Side-chain replacements in a nanobody against a Mannheimia haemolytica toxin

The target was a type II toxin-antitoxin system RelE/ParE family toxin from Mannheimia haemolytica, possibly a single domain of it: MSQFGVQQTESYFADLKHILNLLADFPTMGTSAEHIRGGLRMHTHQSHTIYYRIKADHIFIVRILHNQMNHKRYI

The starting binder was a nanobody (VHH): QVQLQESGGGLVQAGDSLRLSCAASGRTSSIRAMGWFRQAPGKEREFVAASRRGNYSADSVKGRFTISRNNAKNTVYLQMNSLKPEDTAVYYCVAAVRESYGYYSSGRRRLYWGQGTQVTVSS

Modelled complex:
């Protein structure tokens, strides 16, 4: 990681952590990703998409992928 | 242990504004986040906005809907501007709380939902 990008990167990940906490609080905030795999949900935040499954009292993060990647290839 | 009461819904015309309110009562000190979901006929309930440590809105309403909180009154508001017919739905308040059992600190998350308030936007 370039030294000039470190502060923006840390702010972006702090923001992403906030969104992950919101997803854990409100699991149906994301939308269905059944077209990829049964029971999978997704939520796009800025340049990344969070793929997760809803469990009884938590969420399970399957993968976080950059929007420019071929998501079907890496899930 | 948390009760939510929505108010402020109604019938309006496209382009109008509405302000929804949701008052929480009961064990409100356990509330970690509050928010709004909506459900249109024949559709799944969908996320609208939430307030935890900061505000967050769904892309479909971003710029038009604003969530705010009055923590002293345990009340969350949804200001809805430039309403469109596709915003027609029942709007549900939701609270995410930290559930405890007796003197245990479980840290379990539970959701409490209001009964909903109807918003109808005519063209």
């Amino acid at each position: 990681m370039s030294q000039f990008g470190v502060q923006q990167t840390e702010s972006y990940f702090a923001d992403l952590k906030h969104i992950l906490n919101l997803l854990a609080d409100f699991p149906t905030m994301g939308t269905s990703a059944e077209h990829i795999r049964g029971g999978l949900r997704m939520h796009t935040h800025q340049s990344h998409t969070i793929y997760y499954r809803i469990k009884a009292d938590h969420i399970f993060i399957v993968r976080i992928l950059h929007n420019q990647m071929n998501h079907k290839r890496y899930i | 242990q948390v009760q939510l009461q929505e108010s402020g819904g109604g019938l309006v015309q496209a382009g109008d504004s509405l302000r929804l309110s949701c008052a929480a009562s009961g064990r409100t000190s356990s509330i970690r986040a509050m928010g709004w979901f909506r459900q249109a006929p024949g559709k799944e309930r969908e996320f609208v906005a939430a307030s935890r440590r900061g505000n967050y809105s769904a892309d479909s309403v971003k710029g038009r809907f604003t969530i705010s909180r009055n923590n002293a009154k345990n009340t969350v508001y949804l200001q809805m501007n430039s309403l469109k017919p596709e915003d027609t739905a029942v709007y549900y308040c939701v609270a995410a709380v930290r559930e405890s059992y007796g003197y245990y600190s479980s840290g379990r998350r539970r959701l409490y939902w209001g009964q909903g308030t109807q918003v109808t936007v005519s063209s």

The site spanned the target's helical H18, I19, N21, L22, A24 and D25, loop residues F26 to M29 and D57, and strand residues H43 to H45. At the start, binder A33, F37, A50, V94, A96 and L111 surrounded target F26, while binder R32 and R52 formed salt bridges with target D25. Numbering is sequential along each chain and follows no antibody scheme. All structures and outcomes were computed, and none was confirmed by experiment.

1. In our computational comparison, M34I was predicted to leave binding about unchanged. Both side chains at this CDR1 position only grazed target F26, and a new contact between binder A50 and target L22 brought no evident benefit. The starting binder remained the current lead.

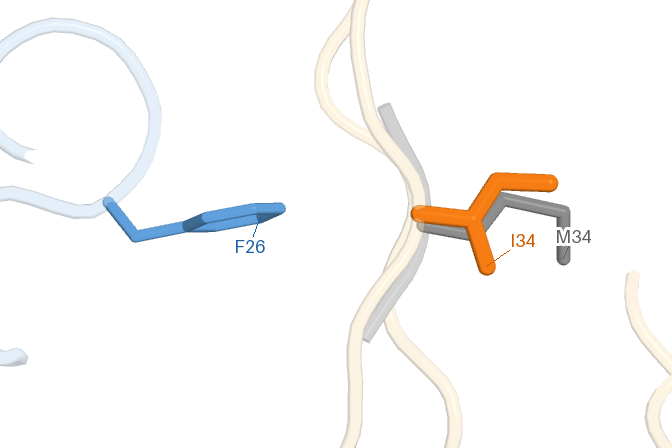
M34I near target F26, with the old side chain in gray, the new one in orange and target residues in blue. Each close-up shows one of several predicted models, with close polar atoms joined by dashes; the text goes by what most predictions agree on, which may be fewer bonds.

2. For the binder carrying G54F, modelled association was favored over the current lead. Glycine in CDR2 had scarcely reached target H18, whereas phenylalanine rested against it. The ring probably helped by covering helix surface that glycine left open. G54F was carried forward.

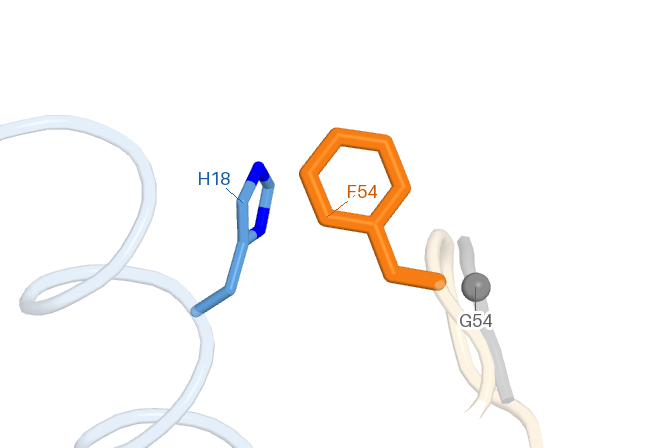
G54F with target H18.

3. The binder with A96H was expected to bind less tightly than the current lead. In CDR3, histidine kept alanine's contacts with target D25 and F26 and added a hydrogen bond to the D25 backbone. However, binder R109 stopped nestling against D25, suggesting that the larger side chain disturbed its surroundings. Alanine stayed.

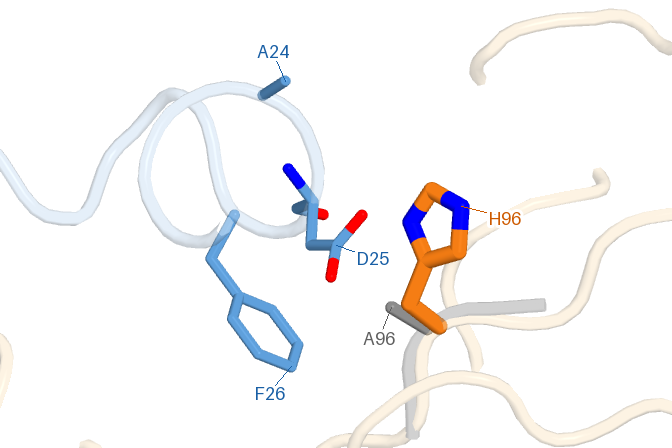
A96H with target A24, D25 and F26.

4. What F54G+A96E+E99D did, in the model, was reduce binding. Binder position 54 lost its ring contact with target H18, and E96 brought a negative charge close to the acidic target D25. Position 99 in CDR3 had no lasting contact in either form. Lost packing and charge repulsion were both plausible causes, and none of the replacements was kept.

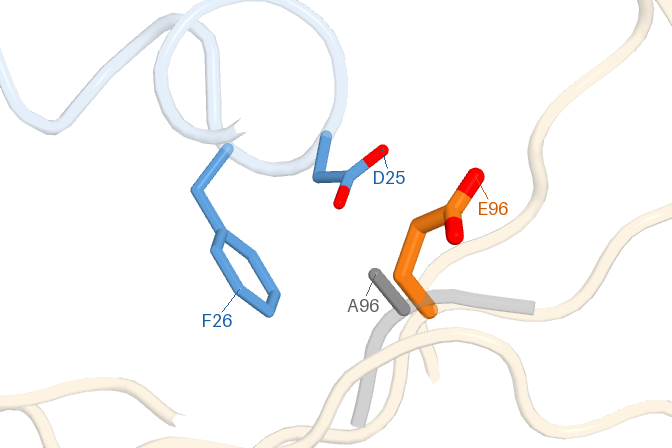
A96E with target D25 and F26.

5. With R53Y+Y56H+R98F, predicted binding deteriorated relative to the current lead. In CDR2, Y53 met target H18 as arginine had. H56 preserved tyrosine's contacts with target I19, L22, M29 and H43, but of the hydrogen bonds to H43 and H45 it kept only the first. In CDR3, F98 gave up arginine's faint contacts with target D25 and D57. Binder A33 gained contact with D25, while R52 left L22. The lost bond may have mattered, but no single replacement could be blamed, and the design was dropped.

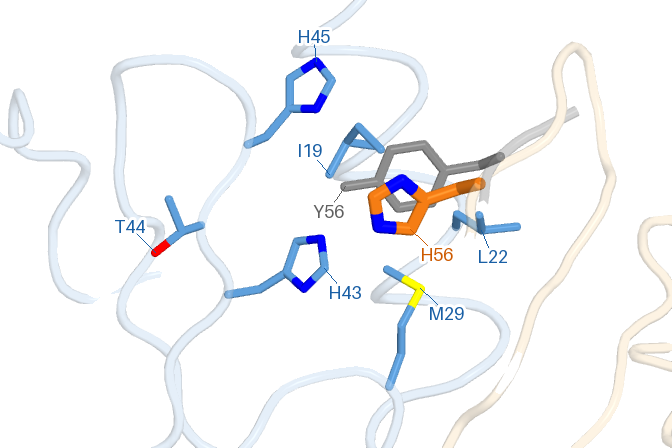
Y56H with target I19, L22, M29, H43, T44 and H45.

6. R108K was predicted to leave binding much as it was. This CDR3 arginine only brushed target D57, and lysine kept the charge without any consistent contact. So marginal an interaction apparently counted for little, and R108 stayed.

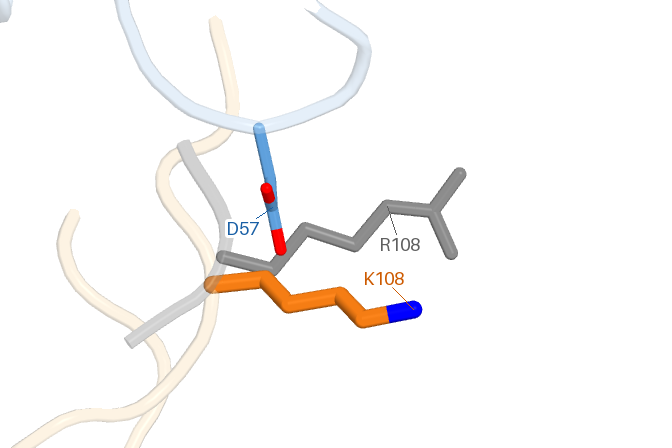
R108K with target D57.

7. For the binder carrying R53P, computed association was favored over the current lead. Arginine had lain against target H18, while proline made no persistent contact. Its neighbor, binder R52, now pressed against target D25 as well as pairing with its charge. Removing the long side chain or reshaping CDR2 may have let R52 settle better. R53P joined G54F in the current lead.

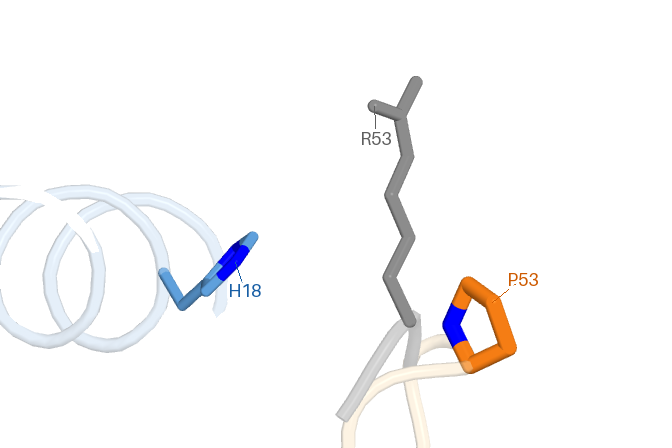
R53P with target H18.

8. The binder with R32K was expected to bind about as tightly as the current lead. Despite its salt bridge in the starting model, this CDR1 arginine by now only skimmed target D25, and lysine did the same. Either positive side chain seemed adequate, and R32 was retained.

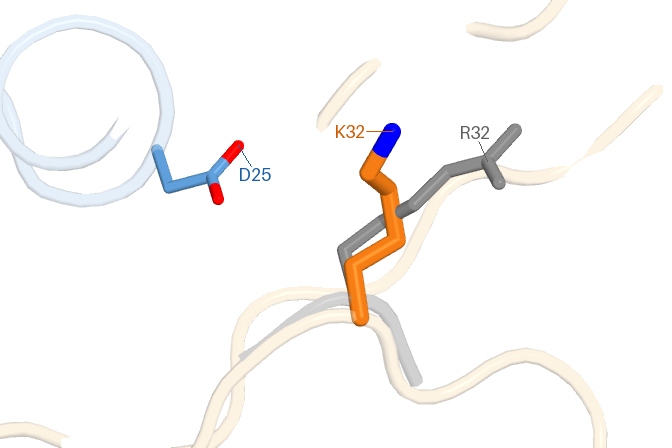
R32K with target D25.

9. A95T essentially left modelled binding where it was. Alanine and threonine at the base of CDR3 were both at the fringe of target F26, so the added hydroxyl and methyl groups found no new target partner. The current lead stood.

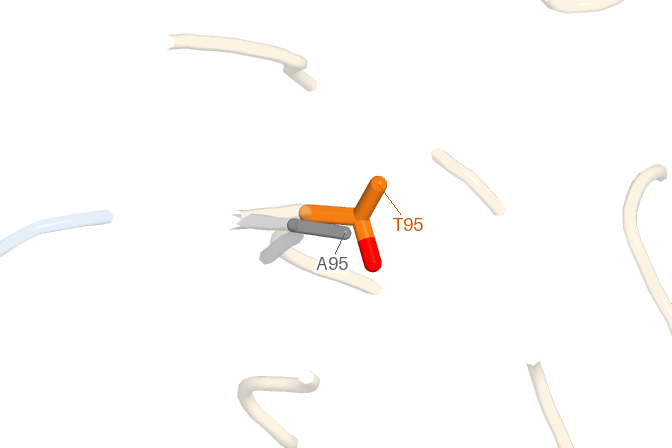
A95T, with no target residue close enough to be drawn.

10. With Y56F, predicted binding deteriorated. The ring still lay against target I19, L22, M29 and H43, but removing the hydroxyl erased the hydrogen bonds to H43 and H45. Binder framework residue F37 also lost contact with M29. This single replacement suggested that the patch needed a polar tip as well as a ring, consistent with the lost bond in design 5. Tyrosine stayed.

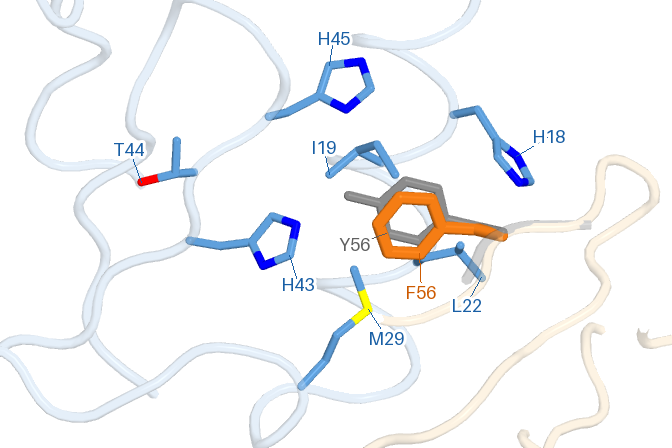
Y56F with target residues including I19, L22, M29, H43 and H45.

11. F54N+A96G+S105L was predicted to weaken binding greatly. Binder F54 had by now been covering both target H18 and I19; asparagine kept H18, adding a backbone hydrogen bond, but lost I19. G96 left target D25 and hardly reached F26, while CDR3 position 105 stayed away from the target. Binder R52 gained a backbone hydrogen bond to H18, and R98 a salt bridge to D25. These polar gains apparently could not make up for thinner packing at two positions, and the design was discarded.

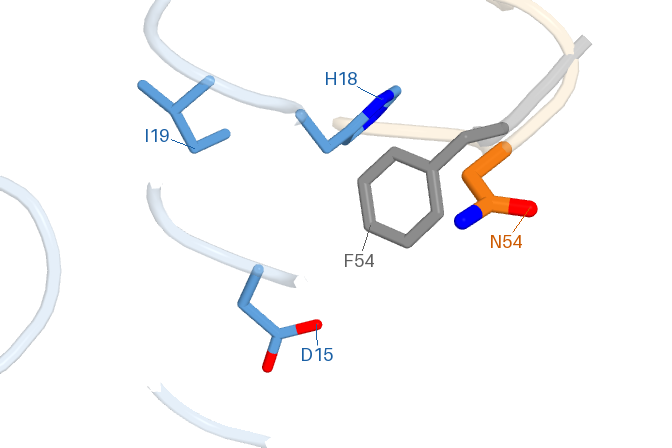
F54N with target D15, H18 and I19.

12. For the binder carrying A33G+F54S+Y56L, modelled association was strongly disfavored relative to the current lead. The replacements removed a methyl group beside target F26, the ring covering H18 and I19, and the tyrosine bonded to H43 and H45. The model could not place this binder reliably, so no new contacts could be read. Stripping several supports at once probably cost too much, and none of the replacements was kept.

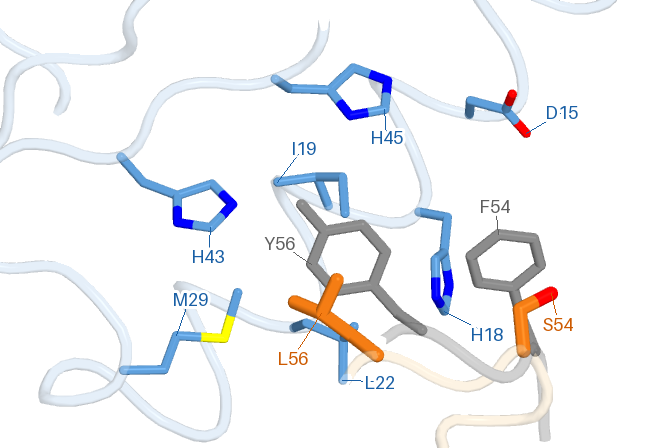
Y56L and F54S with target residues including H18, I19, L22, M29, H43 and H45.

13. The binder with P53G+A96H+L111N was expected to bind more tightly than the current lead. Glycine, like proline, stayed clear of the target. H96 kept its position's contacts with target D25 and F26 and hydrogen-bonded to both the backbone and side chain of D25. In CDR3, N111 preserved leucine's contact with F26 and added another bond to the D25 backbone. Binder R109 traded its bond to the target A24 backbone and its packing against D25 and P27 for a salt bridge with D25, and Y56 gained packing against H45. Since A96H alone had fared worse in design 3, histidine's value seemed to depend on its surroundings, perhaps on a polar neighbor at 111. All three replacements were carried forward, with their individual shares unresolved.

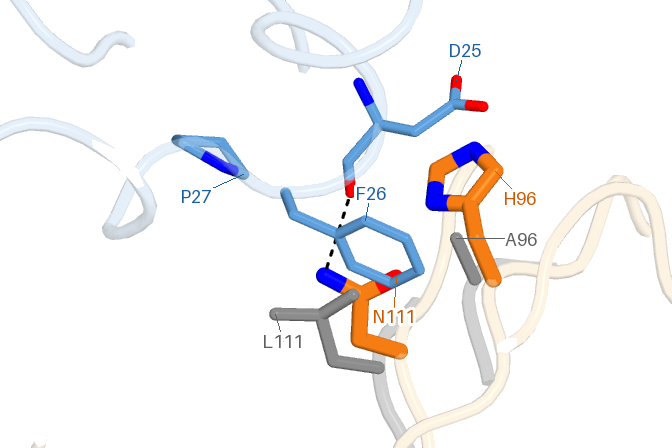
A96H and L111N with target D25, F26 and P27.

14. What R52Y+H96G+Y103S did was reduce computed binding. In CDR2, Y52 still met target N21 and L22 but lost arginine's contact and salt bridge with D25. G96 gave up both hydrogen bonds to D25 and most contact with F26, which binder F37 also left. CDR3 position 103 remained outside the interface. Binder R32 picked up a salt bridge to D25 and F54 reached I19, but these apparently did not offset the losses. The current lead was unchanged.

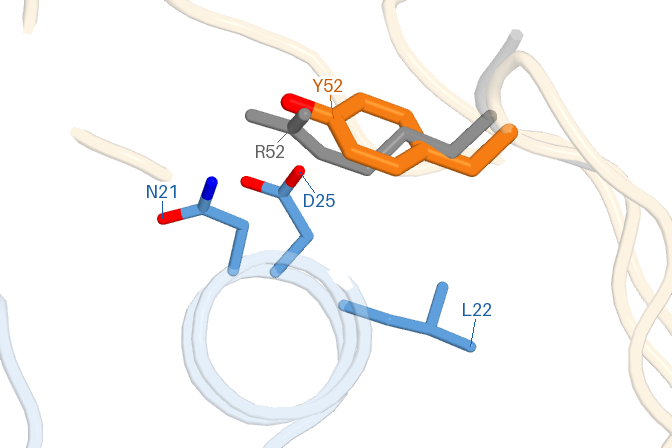
R52Y with target N21, L22 and D25.

15. With G35T, predicted binding deteriorated sharply. Neither residue at this CDR1 position made much contact with target F26, yet the binder shifted on the target. Binder A50 and V94 lost F26, and F37 lost T28. New contacts from binder R32 to target D25, and from binder D59 to target H45 and Q46, did not compensate. Glycine probably left room needed for F26 to seat properly, and it was retained.

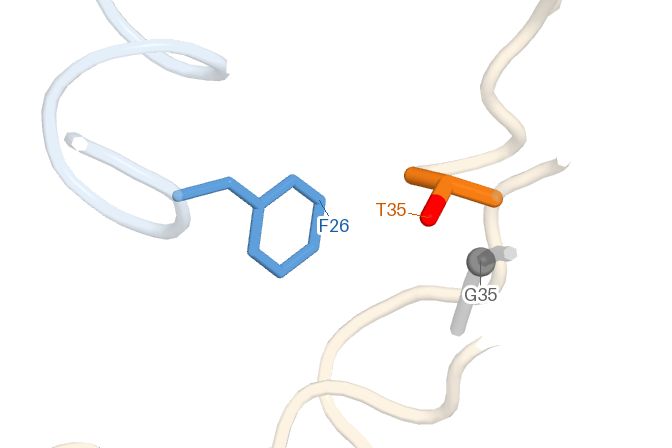
G35T with target F26.

16. A33W was predicted to weaken binding greatly. Alanine in CDR1 had touched only target F26, while tryptophan also reached L22 and D25, and binder W113 gained contact with F26. However, binder A50 lost F26, F37 lost T28, and R52 lost N21. The bulky ring likely crowded the pocket and displaced better-fitting contacts. Alanine stayed.

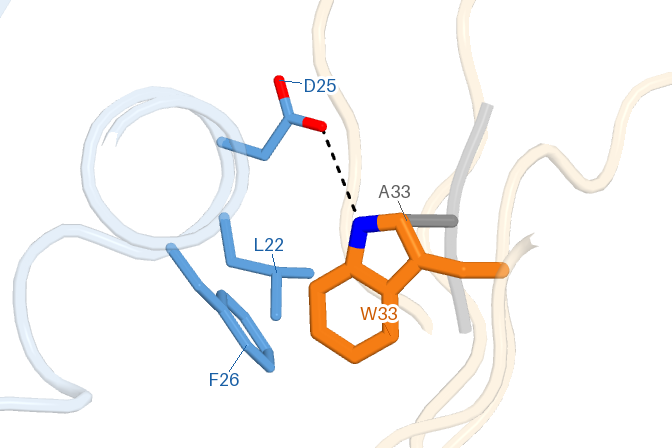
A33W with target L22, D25 and F26.

17. For the binder carrying N111Q, computed association was disfavored relative to the current lead. Glutamine kept the hydrogen bond to the target D25 backbone but lost contact with F26, and binder H96 lost its bond to the D25 side chain. One extra methylene seemed enough to upset the arrangement, supporting the idea that positions 96 and 111 worked together. Asparagine was retained.

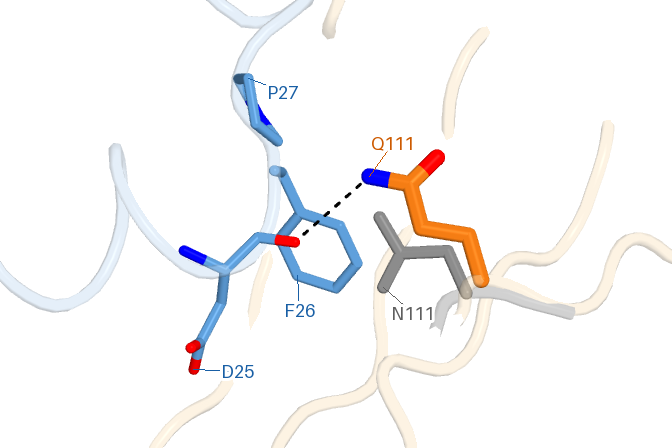
N111Q with target D25, F26 and P27.

The best binder overall was design 13, which differed from the start by R53G+G54F+A96H+L111N. Its predicted binding was far better than the starting nanobody's, although the modelled interface was only moderately certain.

Its sequence was: QVQLQESGGGLVQAGDSLRLSCAASGRTSSIRAMGWFRQAPGKEREFVAASRGFNYSADSVKGRFTISRNNAKNTVYLQMNSLKPEDTAVYYCVAHVRESYGYYSSGRRRNYWGQGTQVTVSS

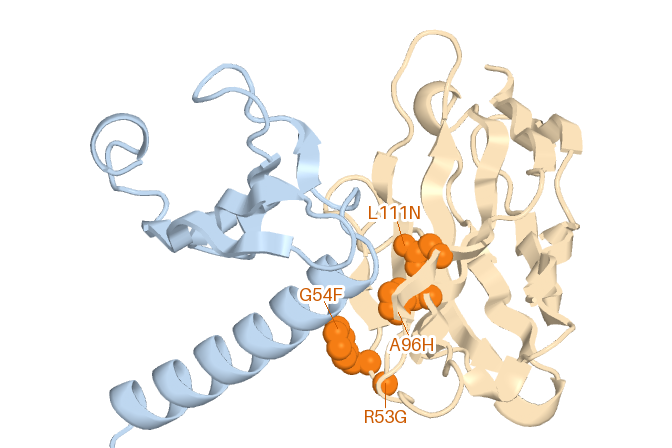
The final complex, with the target in pale blue, the binder in pale orange and the side chains that differ from the start as orange spheres.

The predictions favored a snug pocket for target F26, lined by binder A33, F37, A50, V94, H96 and N111, with framework F37 and F47 covering target M29. Small residues were preferred at binder positions 33 and 35, where added bulk gave large losses. Around target D25, they favored positive charge from binder R52 and R109 and hydrogen bonds from H96 and N111, with histidine favored only in combination and asparagine fitting better than glutamine. In CDR2, they favored an aromatic ring at 54 against target H18, proline or glycine at 53, and tyrosine at 56, whose ring covered I19, L22 and M29 while its hydroxyl reached H43 and H45. They argued against losing that hydroxyl and, from combined replacements only, against glycine or an acidic residue at 96. Modest replacements at binder positions 32, 34, 95 and 108 made little predicted difference.